Designing a nanobody against CutA1

Our target is CutA1, a divalent ion tolerance protein from Comamonadaceae.

Here is its sequence: MPAGADTPNLCVVTTTVGSAQDARRLAQAAVHARLAACVQVETITSHFRWEGAVQEEAEWRLTCKTAPRAAEALLALLDEQHPYALPEMVVQRLQASPAYGQWVDGEVAP

The site spans two helical stretches of the target, R24 to A33 and E72 to Q81, along with the loop residues R34 and L35 and the chain's last residues, A109 and P110. Every structure and binding outcome I describe comes from computation, with no experiment behind it.

We start from this nanobody, numbered sequentially along its chain: QVQLQESGGGLVQAGGSLRLSCAASGSTSKPIFSGWYRQAPGKQREFVAISVGKLTYYAGSVKGRFTISRDNAKNTVYLQMNSLEPEDTAVYYCNVFAEFDEYWGQGTQVTVSA

Predicted starting complex, target first:
Amino acid sequence: MPAGADTPNLCVVTTTVGSAQDARRLAQAAVHARLAACVQVETITSHFRWEGAVQEEAEWRLTCKTAPRAAEALLALLDEQHPYALPEMVVQRLQASPAYGQWVDGEVAP
Amino acid sequence: QVQLQESGGGLVQAGGSLRLSCAASGSTSKPIFSGWYRQAPGKQREFVAISVGKLTYYAGSVKGRFTISRDNAKNTVYLQMNSLEPEDTAVYYCNVFAEFDEYWGQGTQVTVSA
Repeated sequence: MPAGADTPNLCVVTTTVGSAQDARRLAQAAVHARLAACVQVETITSHFRWEGAVQEEAEWRLTCKTAPRAAEALLALLDEQHPYALPEMVVQRLQASPAYGQWVDGEVAP
Repeated sequence: QVQLQESGGGLVQAGGSLRLSCAASGSTSKPIFSGWYRQAPGKQREFVAISVGKLTYYAGSVKGRFTISRDNAKNTVYLQMNSLEPEDTAVYYCNVFAEFDEYWGQGTQVTVSA
């Protein structure tokens, strides 16, 4: 196996919020801070157990594309600005196509 | 609306220190982040430091030598630059983001001589 070819060149950070306004606020902050190259926002329906009962909620999911070196800082910004007491914060380390990975790396500041 | 004014740049010998200031006027919103970038002649603008709430992050080339800080009463963000090297020579730009608006200063020149 070639050395370095299997090293992740992309991190995807996923979080959810309860309003379109919060989704826009966090997405704009992350991109303007150059801690994410791209943030995609989707409307979702969440089913989960909370305080002893199953909940069903409309939410907004943010999928943030960033470089591995910036993932910690991105998580910190999202956590600091997050409206939830216990937000979803999921990090995936992935291999993107070389061109896309290079674009992401070039748009991210840290 | 919001205007950013950098100050504190100048000429300094290697090993010296400078403190940059960025004063914001006209702002009514607490910044989500404040930061510093720099641009050397013929090069792309590069990240130096960012402050998000109580957390700070630095470019690897300046970590341990530079410190970003903020005085909320004066609406001012600072960059303390210690152990300066000739490679730190650049125009330094202040960057502030408040809710949905991004602001940049006009820049202040820092020149580090050998």

In its CDR1, I32 rests on target A29 and Q81, and F33 on target H32 and A33. In CDR2, V52, L55 and Y57 lie along the target's later helix. In CDR3, F97 and F100 cover the earlier helix, while E102 hydrogen-bonds to target H32. Framework residues Y37 and F47 meet the target's loops. All mutations are in the binder, and each design is built on the best so far, which I call the reference.

Design 1. The L55F variant is predicted to bind less well than the reference. In CDR2, L55 sits against target A76, and with phenylalanine there the binder has no reliable pose. A rigid ring may be harder to accommodate in this setting, but we have no new contacts to check that against. We keep the starting design.

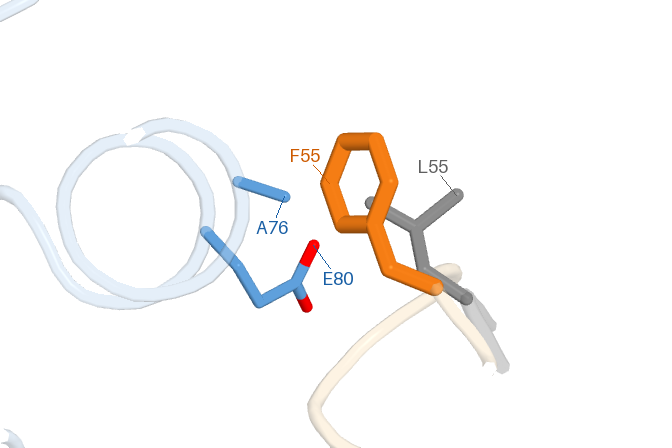
L55F near target A76 and E80, with the variant overlaid on the earlier pose, the old side chain gray, the new one orange and the target's residues blue. These views use one predicted model apiece and draw its polar contacts as dashes; the discussion ignores those that don't recur across predictions.

Design 2. The F33M+E102S change is predicted to hurt binding badly. Both original side chains meet target H32: F33 lies against it and neighboring A33, while E102 supplies a hydrogen bond. The variant cannot be placed with confidence. Disturbing two partners of the same histidine may be the problem, though we cannot divide the blame.

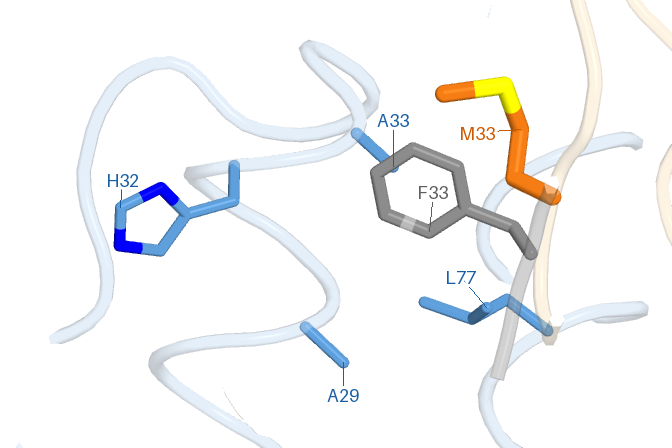
F33M with target A29, H32, A33 and L77.

Design 3. With I50L+F100I, the hold on the target should strengthen. In CDR2, I50 only grazes target A33, whereas L50 settles against target L35, a natural hydrophobic pairing. In CDR3, F100 spans target R24, R25 and Q28, while the smaller I100 rests on just R25. The new leucine contact is a plausible explanation, but neither mutation is tested alone. Both go into the new reference.

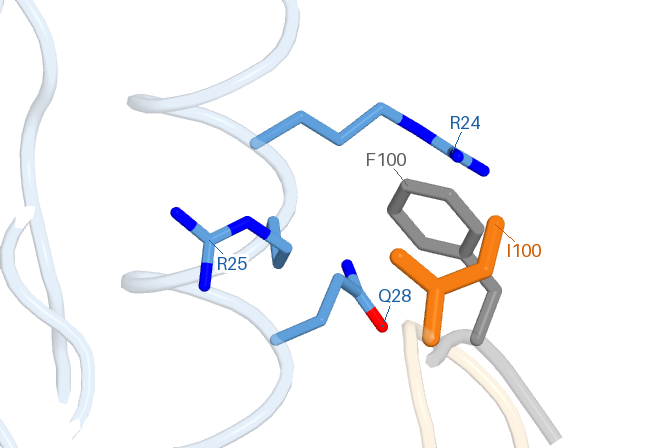
F100I with target R24, R25 and Q28.

Design 4. F33V makes the binder far less sticky toward the target in the model. This time position 33 changes alone, and the contacts with target H32 and A33 give way to an uncertain pose. Valine is still hydrophobic, so I infer that this spot needs the reach or flat face of the phenylalanine ring.

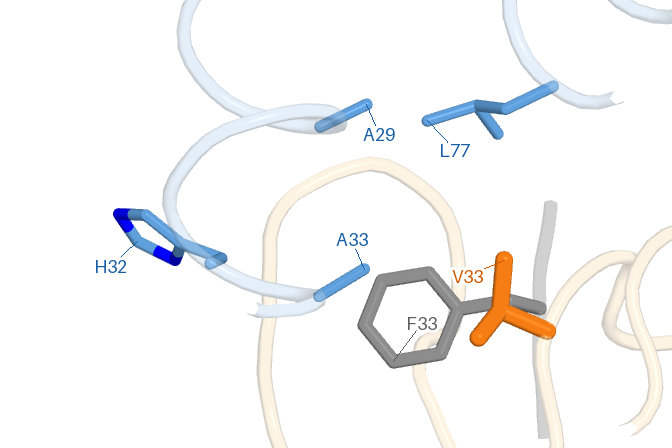
F33V with target A29, H32, A33 and L77.

Design 5. The L50S+L55V variant's predicted binding falls far short of the reference. The two leucines cover target L35 and A76, respectively, and without them no dependable pose emerges. Serine is small and polar, and valine is a carbon shorter than leucine, so either could leave nonpolar surface poorly covered.

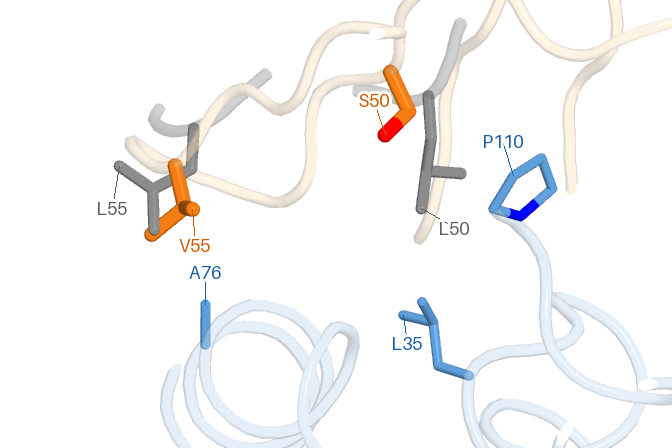
L50S+L55V with target L35, A76 and P110.

Design 6. The L50Y change, on its own, is computed to damage binding severely. Where leucine meets target L35, we now have a large ring with a hydroxyl, and the model cannot settle on a complex. The space probably suits a moderately sized aliphatic side chain better. L50 stays.

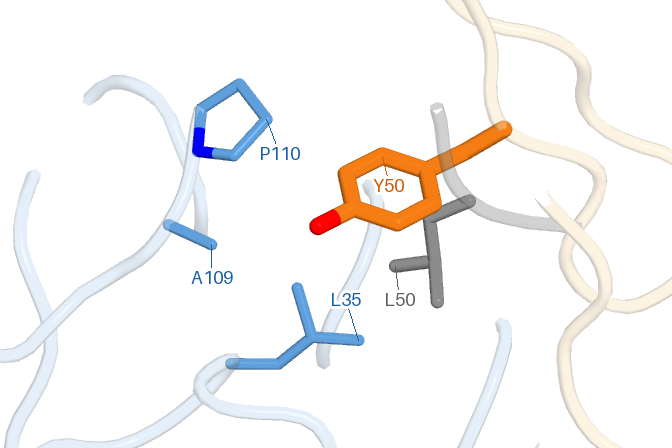
L50Y with target L35, A109 and P110.

Design 7. When we apply G53A+K54R, binding is expected to tighten. In CDR2, G53 just brushes target E80, while the added methyl of A53 reaches both A76 and E80. Neither lysine nor arginine at 54 makes a lasting contact. Nearby, binder Y57 gains a hydrogen bond to the backbone of target A73. The alanine may fill a small gap or steady the loop, but we cannot separate it from its partner. The pair joins the reference.

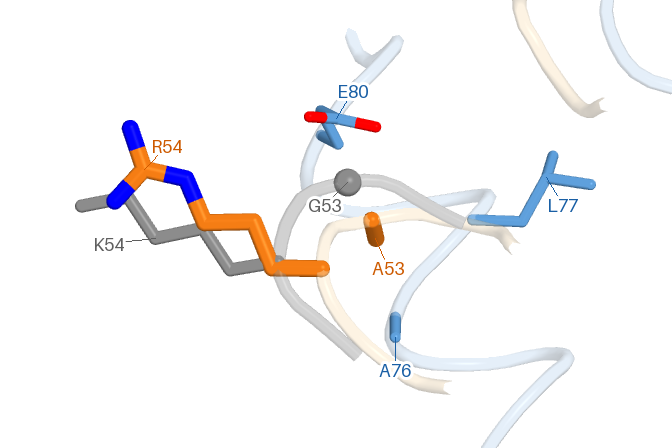
G53A+K54R with target A76, L77 and E80.

Design 8. Y57L gives a binder that is predicted to be stickier. The tyrosine both leans on target A73 and hydrogen-bonds to its backbone, and leucine keeps only the nonpolar contact. So that hydrogen bond is dispensable here. Perhaps a compact side chain fits better against the small alanine. This design becomes the reference.

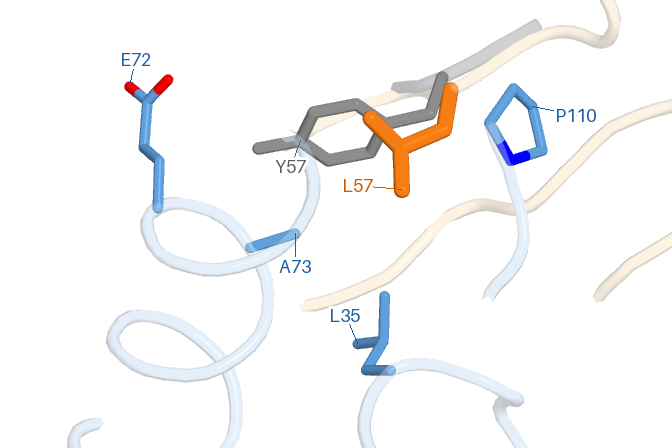
Y57L with target L35, E72, A73 and P110.

Design 9. The A53N variant greatly underperforms the reference in predicted binding. A53 touches target A76 and E80, but asparagine retains only E80. A larger, polar amide seems poorly suited to a spot where a methyl group nestles against the helix. We keep the alanine.

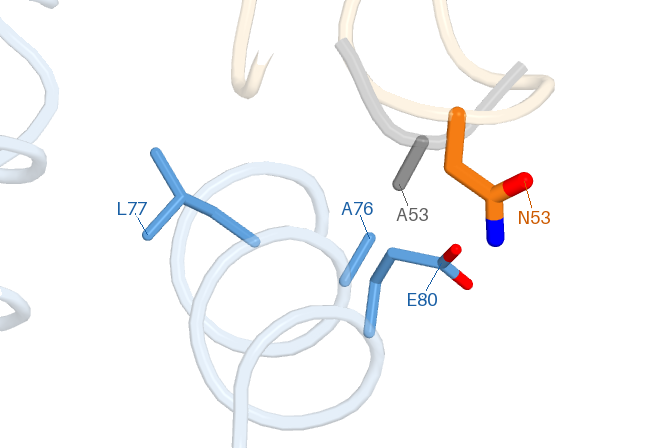
A53N with target A76, L77 and E80.

Design 10. The E102T change is expected to hurt binding. In CDR3, glutamate hydrogen-bonds to target H32 and also lies against it. Threonine preserves a hydrogen bond but loses the packing. This suggests that the bond is only part of what glutamate offers, and that its length, or possibly its charge, matters too.

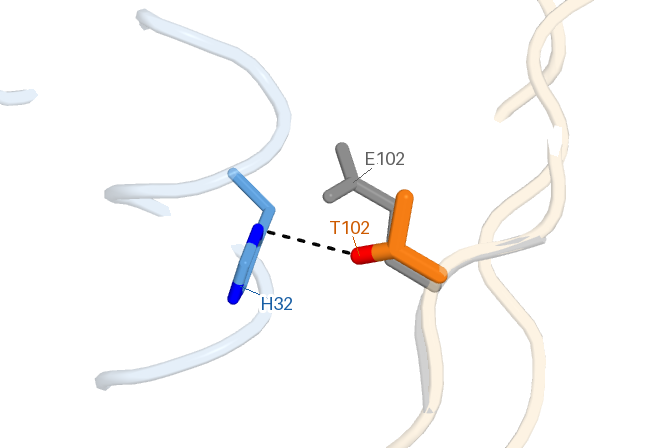
E102T with target H32.

Design 11. With L55F+A98I, predicted binding should stay about where it is. By now L55 covers target E72, A73 and A76, and phenylalanine covers the same residues, although binder L57 loses its contact with A73. Position 98 in CDR3 makes no consistent contact either way. Compare design 1, where L55F is unfavorable: the altered CDR2 neighbors or A98I may account for the difference. The reference stands.

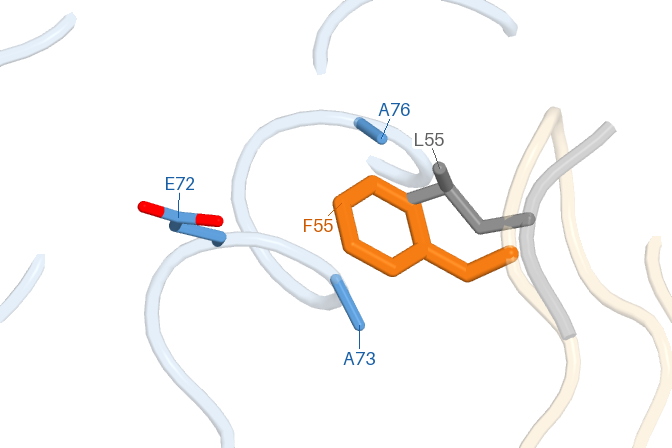
L55F with target E72, A73 and A76.

Design 12. S34M leaves the modelled binder about as sticky as before. This CDR1 position adjoins binder F33, yet neither serine nor methionine engages the target steadily. Extra hydrophobic surface presumably offers little when it has no partner, and the mutation is not carried forward.

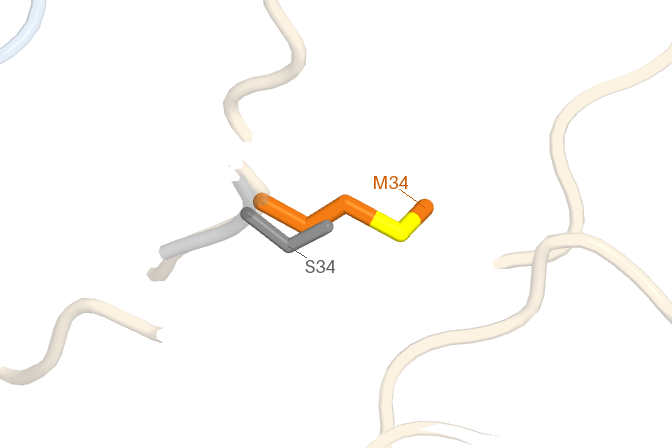
S34M, with no target residue near enough to be drawn.

Design 13. The V52L+F97V variant's computed binding trails the reference by a wide margin. V52 rests on target L77, and F97 spreads across target Q28, A29 and H32. The variant has no trustworthy pose. Lengthening the first side chain could crowd one helix, and shrinking the second could leave a gap at the other.

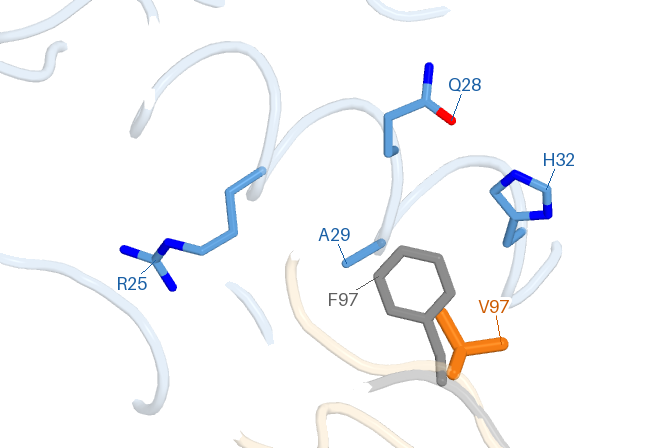
F97V overlaid on the earlier pose, with target R25, Q28, A29 and H32.

Design 14. The V52P+F97Y change is predicted to harm binding greatly. The same contacts are at stake, with target L77 and the Q28 to H32 patch, and again the pose is uncertain. Proline may distort CDR2, while tyrosine adds a hydroxyl that may find no room or partner. Either could be responsible.

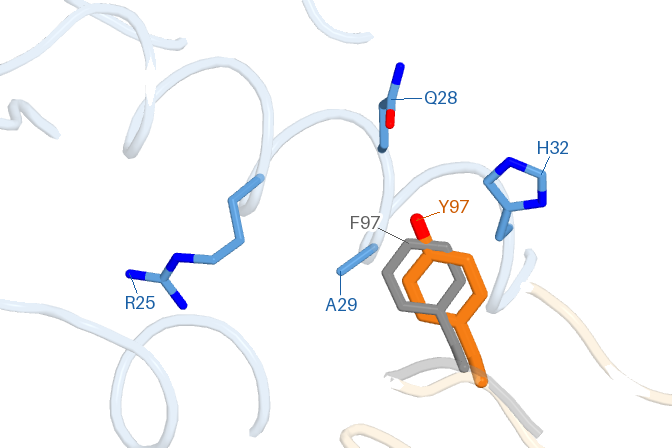
F97Y with target R25, Q28, A29 and H32.

Design 15. Under S29L+L55D, the grip on the target should weaken. Binder position 29, in CDR1, has no stable contact before or after. At 55, aspartate keeps target A73 but gives up E72 and A76. A short, negative side chain near a glutamate and two alanines is the likelier culprit, although it is not tested alone.

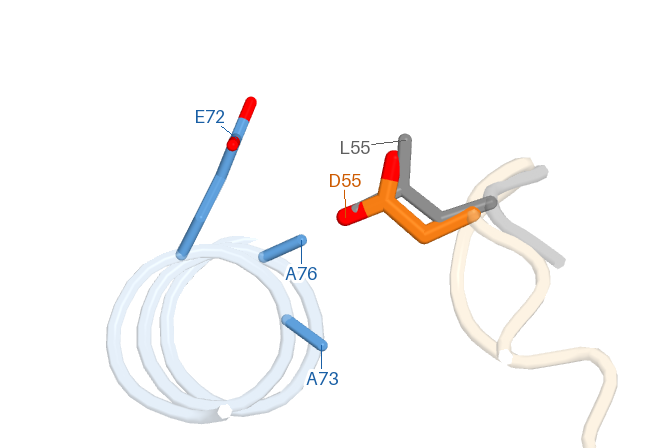
L55D with target E72, A73 and A76.

Design 16. L50V+L57H renders the binder much less sticky, according to the prediction. The leucines sit on target L35 and A73, respectively, and their replacements yield no convincing complex. Valine may fall short of L35, and histidine brings a polar ring to an alanine surface. We cannot tell which matters more.

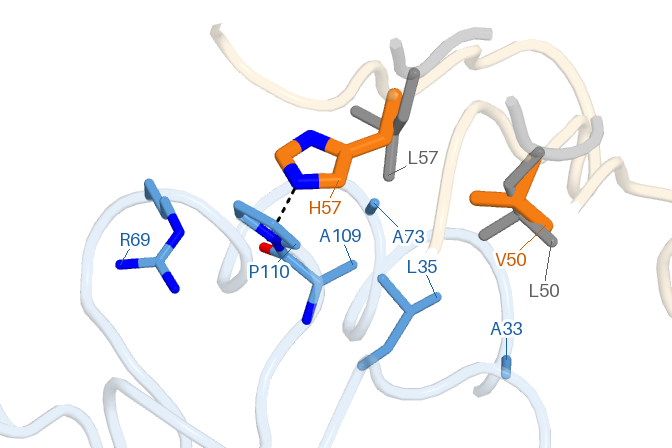
L50V+L57H with target A33, L35, R69, A73, A109 and P110.

Design 17. The I32H+F97Y variant is predicted to bind far more weakly than the reference. Binder I32 bridges both helices, touching target A29, L77 and Q81, and F97 shares A29 with it. No clear pose remains. Both mutations add polarity where nonpolar side chains pack, which may be costly, but their effects are entangled.

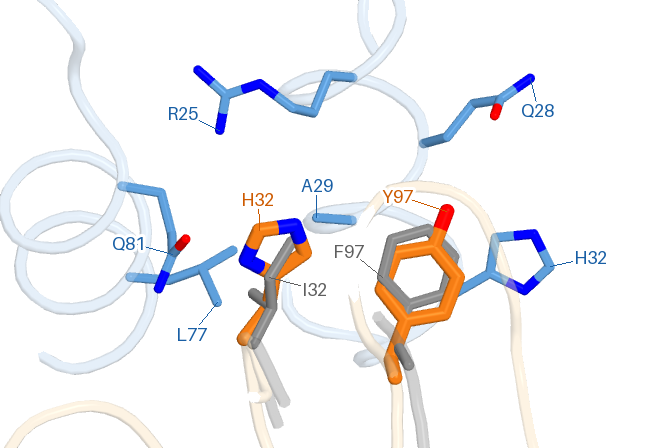
I32H+F97Y with target R25, Q28, A29, H32, L77 and Q81.

Design 18. The F33S+F97H change deals a heavy blow to predicted binding. Both phenylalanines contact target H32, with F33 also on A33 and F97 on Q28 and A29. With polar replacements, the binder's placement is unresolved. Design 4 suggests that losing F33 could be enough, so we learn little about histidine at 97 itself.

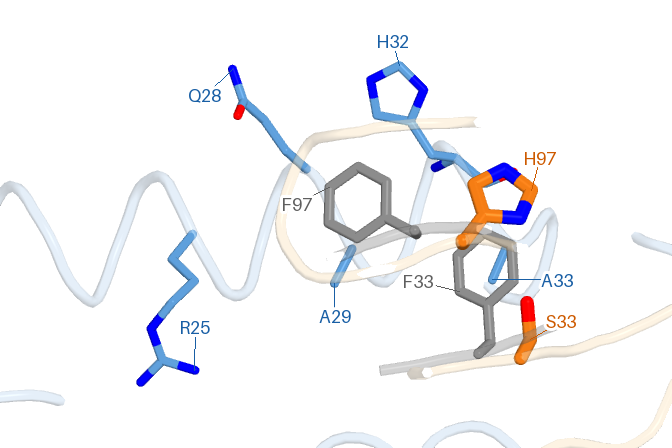
F33S+F97H with target R25, Q28, A29, H32 and A33.

The best overall is design 8, which carries I50L+G53A+K54R+Y57L+F100I. It is predicted to bind far better than the start, though confidence in its modelled interface is only moderate.

Here is its sequence: QVQLQESGGGLVQAGGSLRLSCAASGSTSKPIFSGWYRQAPGKQREFVALSVARLTLYAGSVKGRFTISRDNAKNTVYLQMNSLEPEDTAVYYCNVFAEIDEYWGQGTQVTVSA

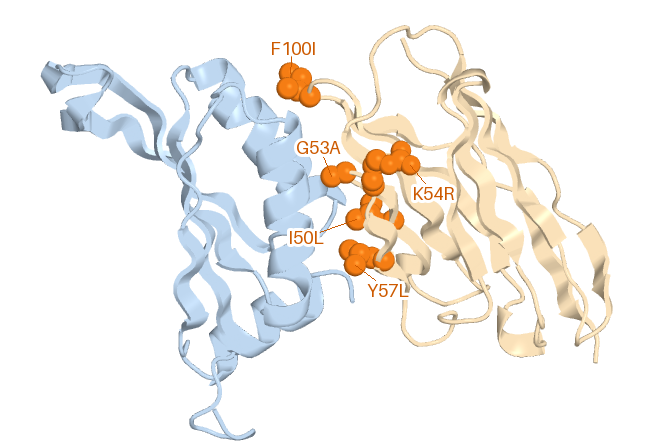
The whole final complex, with the target pale blue, the binder pale orange and the side chains that differ from the start as orange spheres.

So what does this target want? The predictions favor a largely nonpolar, closely fitted binder surface. Around target H32, they favor phenylalanine at binder position 33 and glutamate at 102, which both packs and hydrogen-bonds. Binder F97, I32 and V52 also look worth keeping against the helices, although they are only ever changed in pairs. I100 rests on target R24 and R25 in the final model, so that position need not be aromatic, and framework Y37 and F47 still meet the loops.

In CDR2, the predictions favor aliphatic side chains of the appropriate size: leucine at 50 against target L35, alanine at 53 against target A76 and E80, and leucines at 55 and 57 along the target's E72 to A76 stretch. They argue against valine at 33, tyrosine at 50, asparagine at 53 and threonine at 102, and more tentatively against polar residues at the other hydrophobic contacts. Phenylalanine at 55, or added bulk away from the target, brings no predicted gain.